Mutations at the interface between a nanobody and an ArsC family protein

The target is an ArsC family protein from Gammaproteobacteria: MTILYGIHNCDTVKKAKAWLDKSKVAYQFHDLRKDGINEALLAQFVAKAGWNALINKRSTTYRSLPEEIKNNLTDEVAKATVLEQPTLLKRPLLINESELHLGFKAPQYQAIFGQEGATNV

The starting binder is a 124-residue nanobody (VHH): QVQLVESGGGLVQPGGSLRLSCVASGFTSSSIYDFDMGWFRQAPGKEREGLSLISGDDSGITSYSDSVKGRFTISRDNAKNTVYLQMNSLKPEDTAVYYCVAIRIRGEGDIRYWGQGTQVTVSS

Predicted starting complex, target first:
């Protein structure tokens, strides 16, 4: 089972969706804003990747945090921030066969799904 | 290139209200729907402070810093490519240059476009 998590107006998420569609990979899209994110879903991401891998320090959400919080960002604050503003997370997040993959690049997805340029136009 | 022009700043007494506007232009193959929008401010001698964000999609998600929550309201009119900041119950510590930001969200690094800023002065 393949689930793509992200925010539909994010450029990198749009590219991932386009690749999956063109490659005819069956997937479900979960919009972290519209469909939401709860503690249980977030805990799955954290268990698979850890907070250090998940936090998008180049996001505007991160840069909006007070400086003292950024200098000592605790797991508690990160959790609270993500639940209010999912844009703190790196995107997209792909769960495929119980493995979590962060970000999108075409070669990365080709390796995950075995799509070696055959029918891609 | 995306360009942002803020307006609506000025001098106001404590307890007063102001409404800031930010008009976005310069879209080539995109619209304001593709951008999250926000407001930051910078007081003299202080770092630029994030105040409020509003999502670019139709989810309508907003956020506010604790310093302005309950007093400031962000909104957008996508047909006019405009974002607003309604500022109520203004205090002298709200004195700053206010900047509009347009944010193209990316997977690991946003692209941010800044306006030139508009001065807000709260004094008796």
């Amino acid at each position: 089972m393949t689930i793509l998590y992200g925010i539909h107006n994010c450029d990198t998420v749009k590219k991932a969706k386009a690749w999956l569609d063109k490659s005819k990979v069956a997937y479900q899209f979960h919009d972290l804003r519209k469909d939401g994110i709860n503690e249980a879903l977030l805990a799955q991401f954290v268990a698979k990747a850890g907070w250090n891998a998940l936090i998008n320090k180049r996001s505007t959400t991160y840069r909006s945090l007070p400086e003292e919080i950024k200098n000592n960002l605790t797991d508690e604050v990160a959790k609270a921030t993500v639940l209010e503003q999912p844009t703190l997370l790196k995107r997209p997040l792909l769960i495929n066969e119980s493995e979590l993959h962060l970000g999108f690049k075409a070669p990365q997805y080709q390796a995950i799904f075995g799509q070696e340029g055959a029918t891609n136009v | 290139q995306v360009q942002l022009v803020e307006s609506g700043g000025g001098l106001v007494q404590p307890g007063g209200s102001l409404r800031l506007s930010c008009v976005a232009s310069g879209f080539t193959s995109s619209s304001i729907y593709d951008f999250d929008m926000g407001w930051f401010r910078q007081a003299p001698g202080k770092e630029r402070e994030g105040l409020s964000l509003i999502s670019g999609d139709d989810s309508g998600i907003t956020s506010y810093s604790d310093s302005v929550k309950g007093r400031f309201t962000i909104s957008r009119d996508n047909a006019k490519n405009t974002v607003y900041l309604q500022m109520n119950s203004l205090k002298p510590e709200d004195t700053a240059v206010y900047y509009c930001v347009a944010i193209r969200i990316r997977g690991e690094g946003d692209i941010r476009y800044w306006g030139q800023g508009t001065q807000v002065t709260v004094s008796s």

The site spans helices and loops of the target, taking in Ile7 to Lys15, Arg33 and Lys34, Asn56 to Glu67, and Glu84 to Arg91. The nanobody meets it with all three CDRs and some framework residues. Numbering is sequential along each chain and follows no antibody scheme. All structures here, and all gains and losses in binding, are computed rather than measured. Each variant is built on and compared with the best design so far, which I call the template.

Predicted binding after I61D/E108H/D110H is far worse than that of the template. In the template, CDR2 Ile61 rests against target Arg33, CDR3 Glu108 forms a salt bridge with target Lys90, and CDR3 Asp110 hydrogen-bonds to target Thr60. Stripping two acids from CDR3 and charging a hydrophobic position could each hurt, but the variant has no reliable pose and the effects cannot be separated.

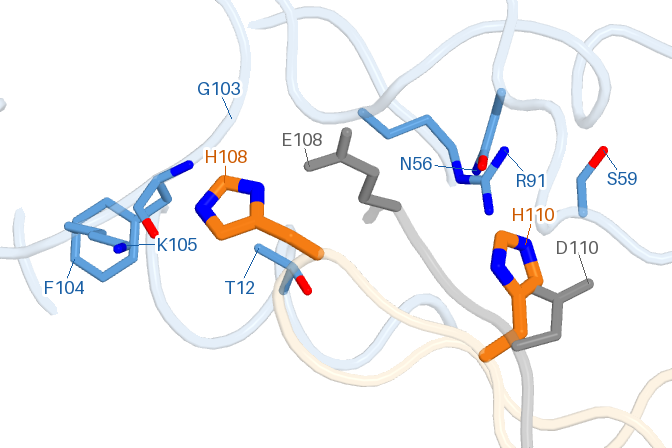
E108H and D110H laid onto the template's pose, with old side chains in gray, new ones in orange, and target residues including Asn56, Ser59 and Arg91 in blue. Dashes in these pictures mark polar contacts in a single prediction; the description keeps to bonds found in a majority of the models.

The D34K variant is predicted to lose a great deal of affinity. Asp34 in CDR1 pairs with target Lys14, so the mutation would bring two positive charges together. Repulsion is a reasonable inference, though there is no dependable model of the new complex.

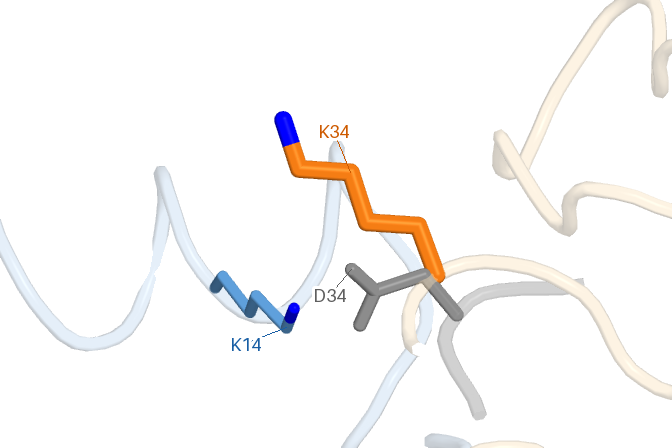
D34K beside target Lys14.

The S55R variant shows much poorer computed binding. Ser55 in CDR2 is a small residue lying against target Arg33. The new binding geometry is uncertain, but an arginine here probably both crowds and repels its neighbor.

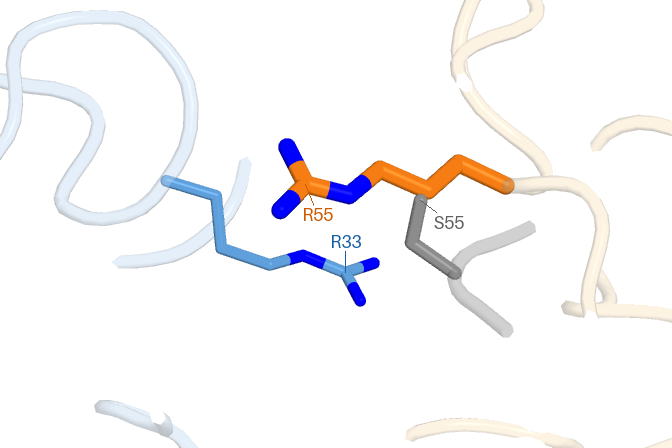
S55R beside target Arg33.

Once D34H/S55D/G107L is introduced, the modelled interaction weakens sharply, leaving no convincing pose. The binder gives up the acid facing target Lys14 and places another by target Arg33. It also adds bulk at CDR3 Gly107, whose backbone hydrogen-bonds to target Thr12, Asn56 and Arg91. Aspartate next to an arginine looks sensible, but this combination cannot tell us what S55D does alone.

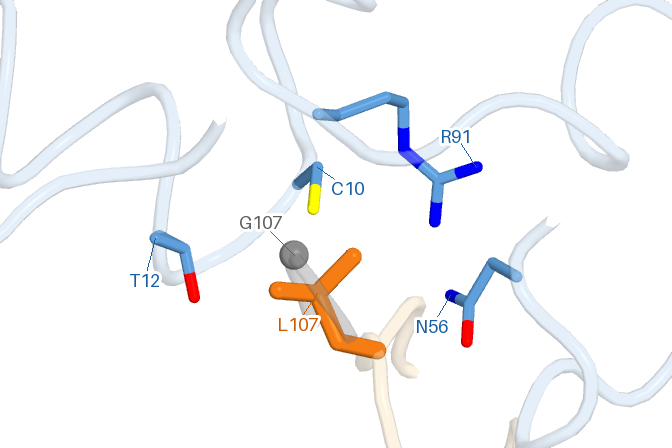
G107L with target Cys10, Thr12, Asn56 and Arg91.

Against the target, I105T is expected to perform far worse than the template. Ile105 in CDR3 sits against target Cys10, and its main chain bonds to that of target Asp11. Threonine keeps the branching but is smaller and polar, so lost hydrophobic packing may contribute. The variant cannot be placed reliably enough to check.

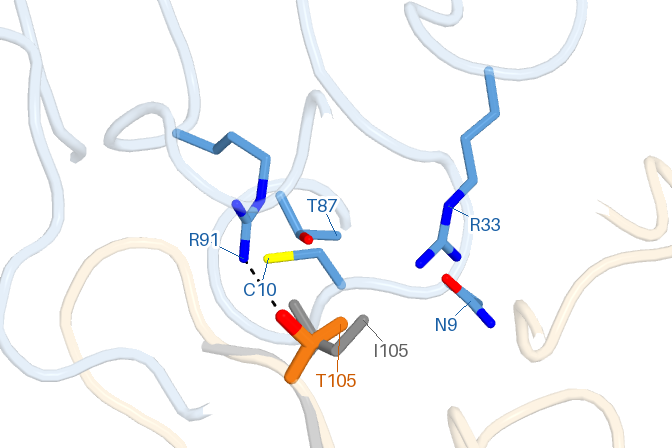
I105T among target Asn9, Cys10, Thr87 and Arg91.

Computed binding after L53D/S55T/G56K falls far below the template's, with no well-defined complex. All three positions are in CDR2: Leu53 grazes target Thr60 and Thr61, Ser55 contacts target Arg33, and Gly56 lightly brushes target Asn9 and Arg33. A lysine near that arginine is one suspect, but a charge at position 53 or extra bulk at 55 could also be responsible.

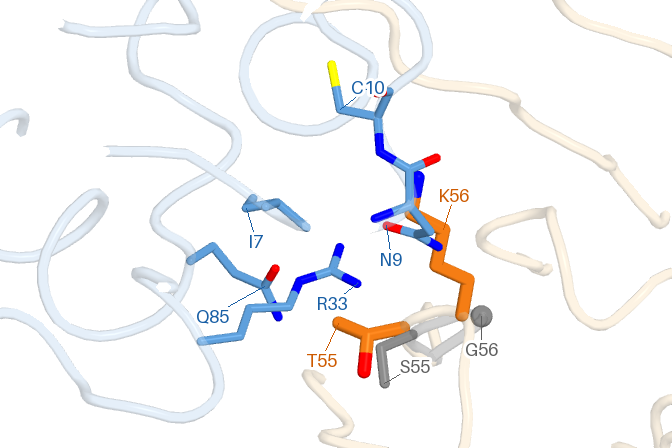
S55T and G56K laid onto the template's pose near target Asn9, Arg33 and Gln85.

The D57L/R106Y/G107S variant loses much of its predicted affinity. It removes the CDR2 acid that pairs with target Arg33, replaces the CDR3 arginine lying against target Asp11, and puts a side chain on the adjacent glycine. No trustworthy pose emerges to show which matters most.

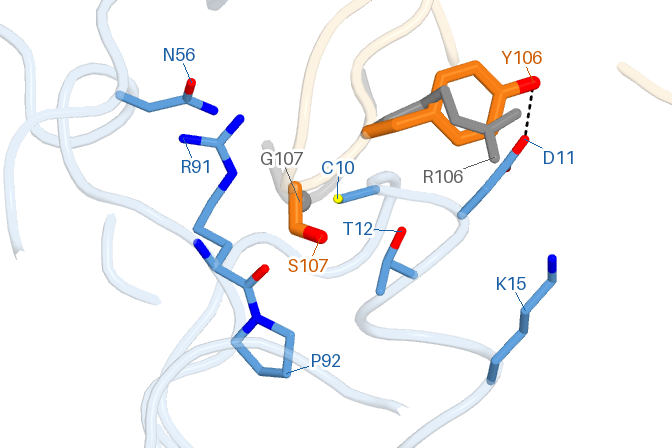
R106Y and G107S with target Asp11, Thr12, Lys15 and Arg91.

G107S on its own shows poorer modelled binding. Binder Ser107 still hydrogen-bonds to target Thr12, Asn56 and Arg91, but the glycine's main-chain-to-main-chain bond with Arg91 is gone. So are the salt bridges from binder Glu108 to target Lys90 and from binder Asp57 to target Arg33. Even a small side chain seems to change how the loop sits. The drop is milder than in the preceding triple, which suggests that D57L, R106Y or both added to the damage there.

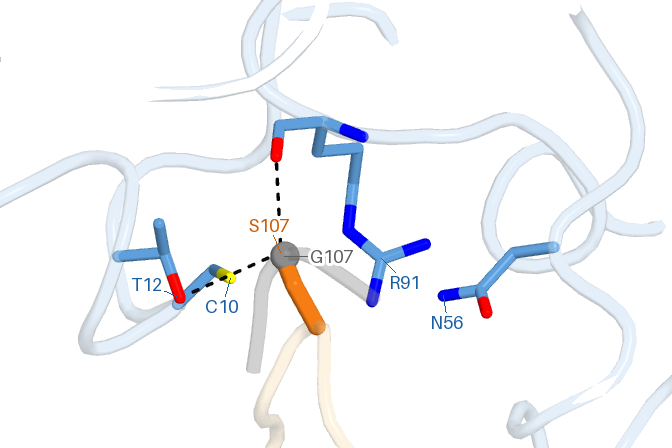
G107S with target Cys10, Thr12, Asn56 and Arg91.

Once R112D is introduced, the predicted interaction strengthens. Arg112 in CDR3 lies close to the like-charged target Arg63. Aspartate forms a salt bridge with it instead and still bonds to target Thr60, though no longer to the backbone of target Arg58. Elsewhere, binder Ile61 and Ile105 gain contacts with target Lys34 and Arg91 respectively, and binder Glu47 bonds to the backbone of target Glu67. Binder Asp57 loses its salt bridge and Asp110 a hydrogen bond, but the better charge match plausibly outweighs this. R112D becomes the template.

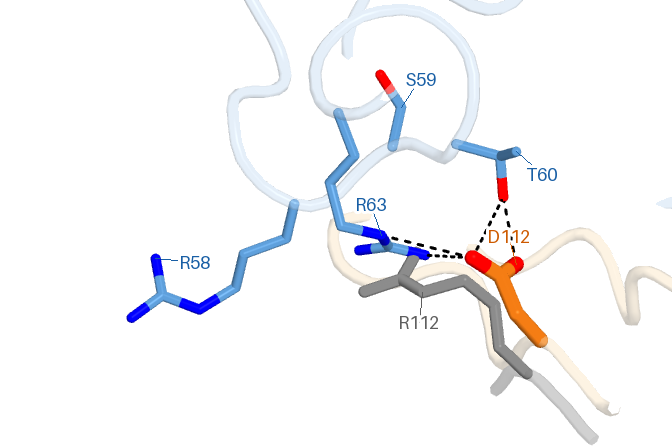
R112D with target Arg58, Ser59, Thr60 and Arg63.

Against the target, I105L is computed to perform far worse than this template. Binder Ile105 now lies against target Cys10 and Arg91. Leucine has the same size and similar hydrophobicity but branches differently, so shape may matter in this background. Without a credible pose, that remains a guess.

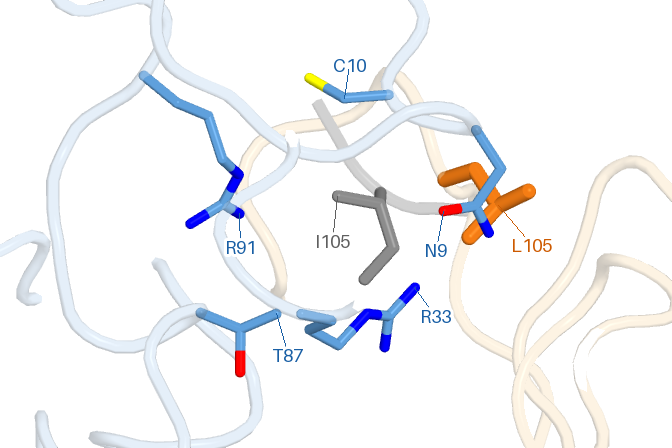
I105L laid onto the template's pose near target Cys10, Thr87 and Arg91.

Predicted binding after Y33E/I105L/D112R is better than that of the template. Binder Leu105 keeps the contacts with target Cys10 and Asp11 and touches target Thr87 in place of Arg91. The restored Arg112 regains its bond to the backbone of target Arg58, along with its like-charged neighbor. In CDR1, Tyr33 had no steady contact, and Glu33 only skims target Asn9. Binder Asp57 pairs with target Arg33 again and framework Phe40 and Ser63 gain packing, while the losses include the bridge from binder Asp34 to target Lys14.

So a mutation that hurts alone and the reversal of one that helped both appear in an improved design. Background evidently matters, although nothing here isolates Y33E. This variant becomes the template, differing from the start by Y33E/I105L.

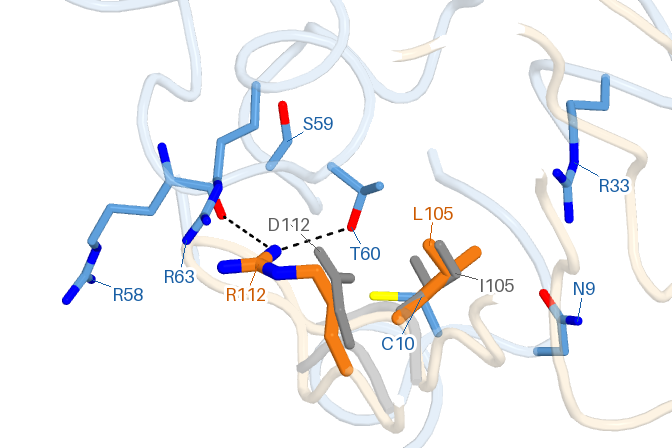
I105L and D112R with target Cys10, Arg58, Thr60 and Arg63.

The S31E variant gains predicted affinity. Neither serine nor glutamate at this CDR1 position makes a lasting contact, and the only other change is that binder Asp110 stops resting on target Ser59, so the contacts do not explain the gain. Longer-range attraction to a site rich in lysine and arginine is one possibility. S31E is carried into the template.

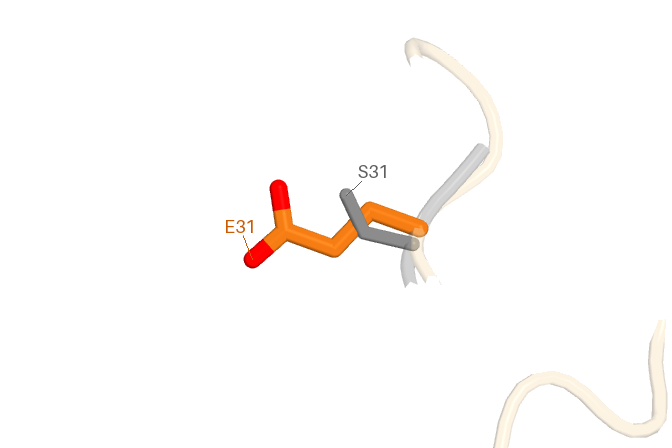
S31E, with no target residue close enough to be drawn.

The D110Y variant shows much poorer predicted binding. In the current template, CDR3 Asp110 hydrogen-bonds to both the backbone and side chain of target Thr60 and forms a salt bridge with target Arg91. A large neutral ring probably cannot stand in for that compact carboxylate, and the model finds no secure placement for the variant.

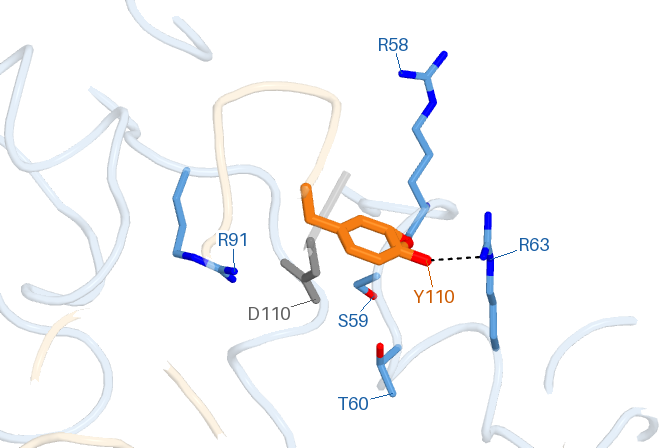
D110Y with target Ser59, Thr60, Arg63 and Arg91.

Once I61Y is introduced, the modelled interaction weakens. The CDR2 tyrosine keeps the isoleucine's contact with target Arg33, spreads onto target Glu84, Gln85 and Pro86, and bonds to the Glu84 backbone. Meanwhile, binder Leu53 comes off target Thr61 and binder Ser63 off target Glu84. The ring may win its own contacts at the expense of the surrounding fit.

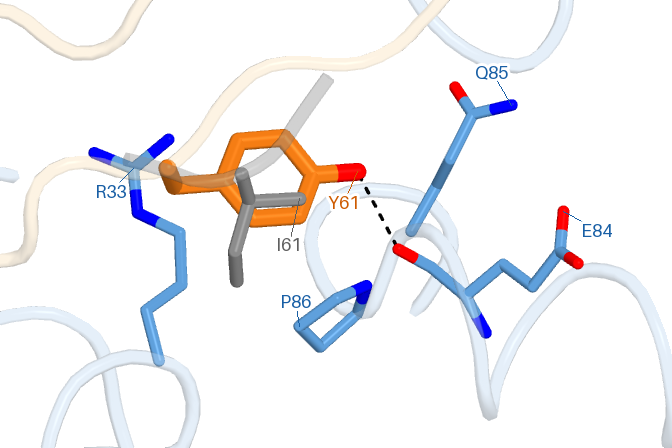
I61Y with target Arg33, Glu84, Gln85 and Pro86.

Against the target, G107Y is predicted to perform worse than the template. Binder Tyr107 retains the backbone bonds to target Thr12 and Asn56 and lies against target Thr12, Lys90, Arg91, Leu102 and Gly103. As with serine, however, the main-chain pairing with target Arg91 disappears, and binder Ser63 also loses its bond to target Gln85. Extra packing apparently does not make up for the close backbone approach that glycine allows.

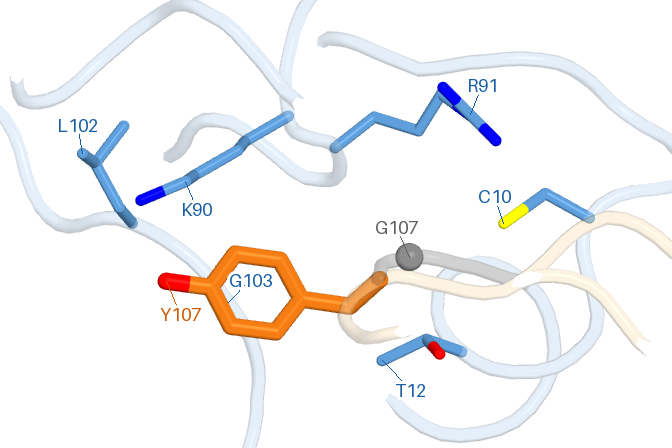
G107Y with target Thr12, Lys90, Arg91, Leu102 and Gly103.

The best design overall is S31E/Y33E/I105L, which is predicted to bind far better than the start: QVQLVESGGGLVQPGGSLRLSCVASGFTSSEIEDFDMGWFRQAPGKEREGLSLISGDDSGITSYSDSVKGRFTISRDNAKNTVYLQMNSLKPEDTAVYYCVAIRLRGEGDIRYWGQGTQVTVSS

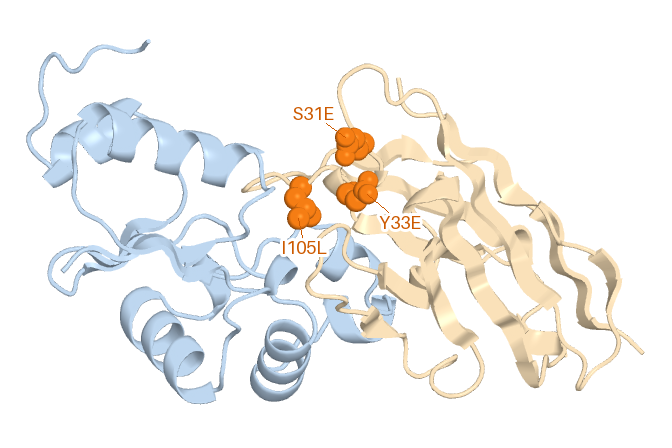
The whole final complex, with the target in pale blue, the binder in pale orange, and the S31E, Y33E and I105L side chains as orange spheres.

For this target, the predictions favor a CDR3 that lies backbone to backbone with the site, through binder position 105 at target Asp11 and binder Gly107 at target Arg91. They prefer glycine at 107 and a hydrophobic side chain at 105, where the choice between isoleucine and leucine depends on the rest of the sequence. Binder position 112 holds target Thr60 as either arginine or aspartate, with aspartate ahead in the only direct comparison.

Around that loop, the favored design sets acids against the target's bases: binder Asp36 and Asp57 at Arg33, Asp58 at Lys34, Glu108 at Lys90, and Asp110 at Arg91. Binder Arg104 supplies the reverse pairing with target Asp11. The predictions also favor an acidic CDR1, serine over arginine at binder position 55, and isoleucine over tyrosine at 61. They argue against positive charge at binder positions 34 and 55, threonine at 105, a side chain at 107, and an aromatic ring in place of Asp110.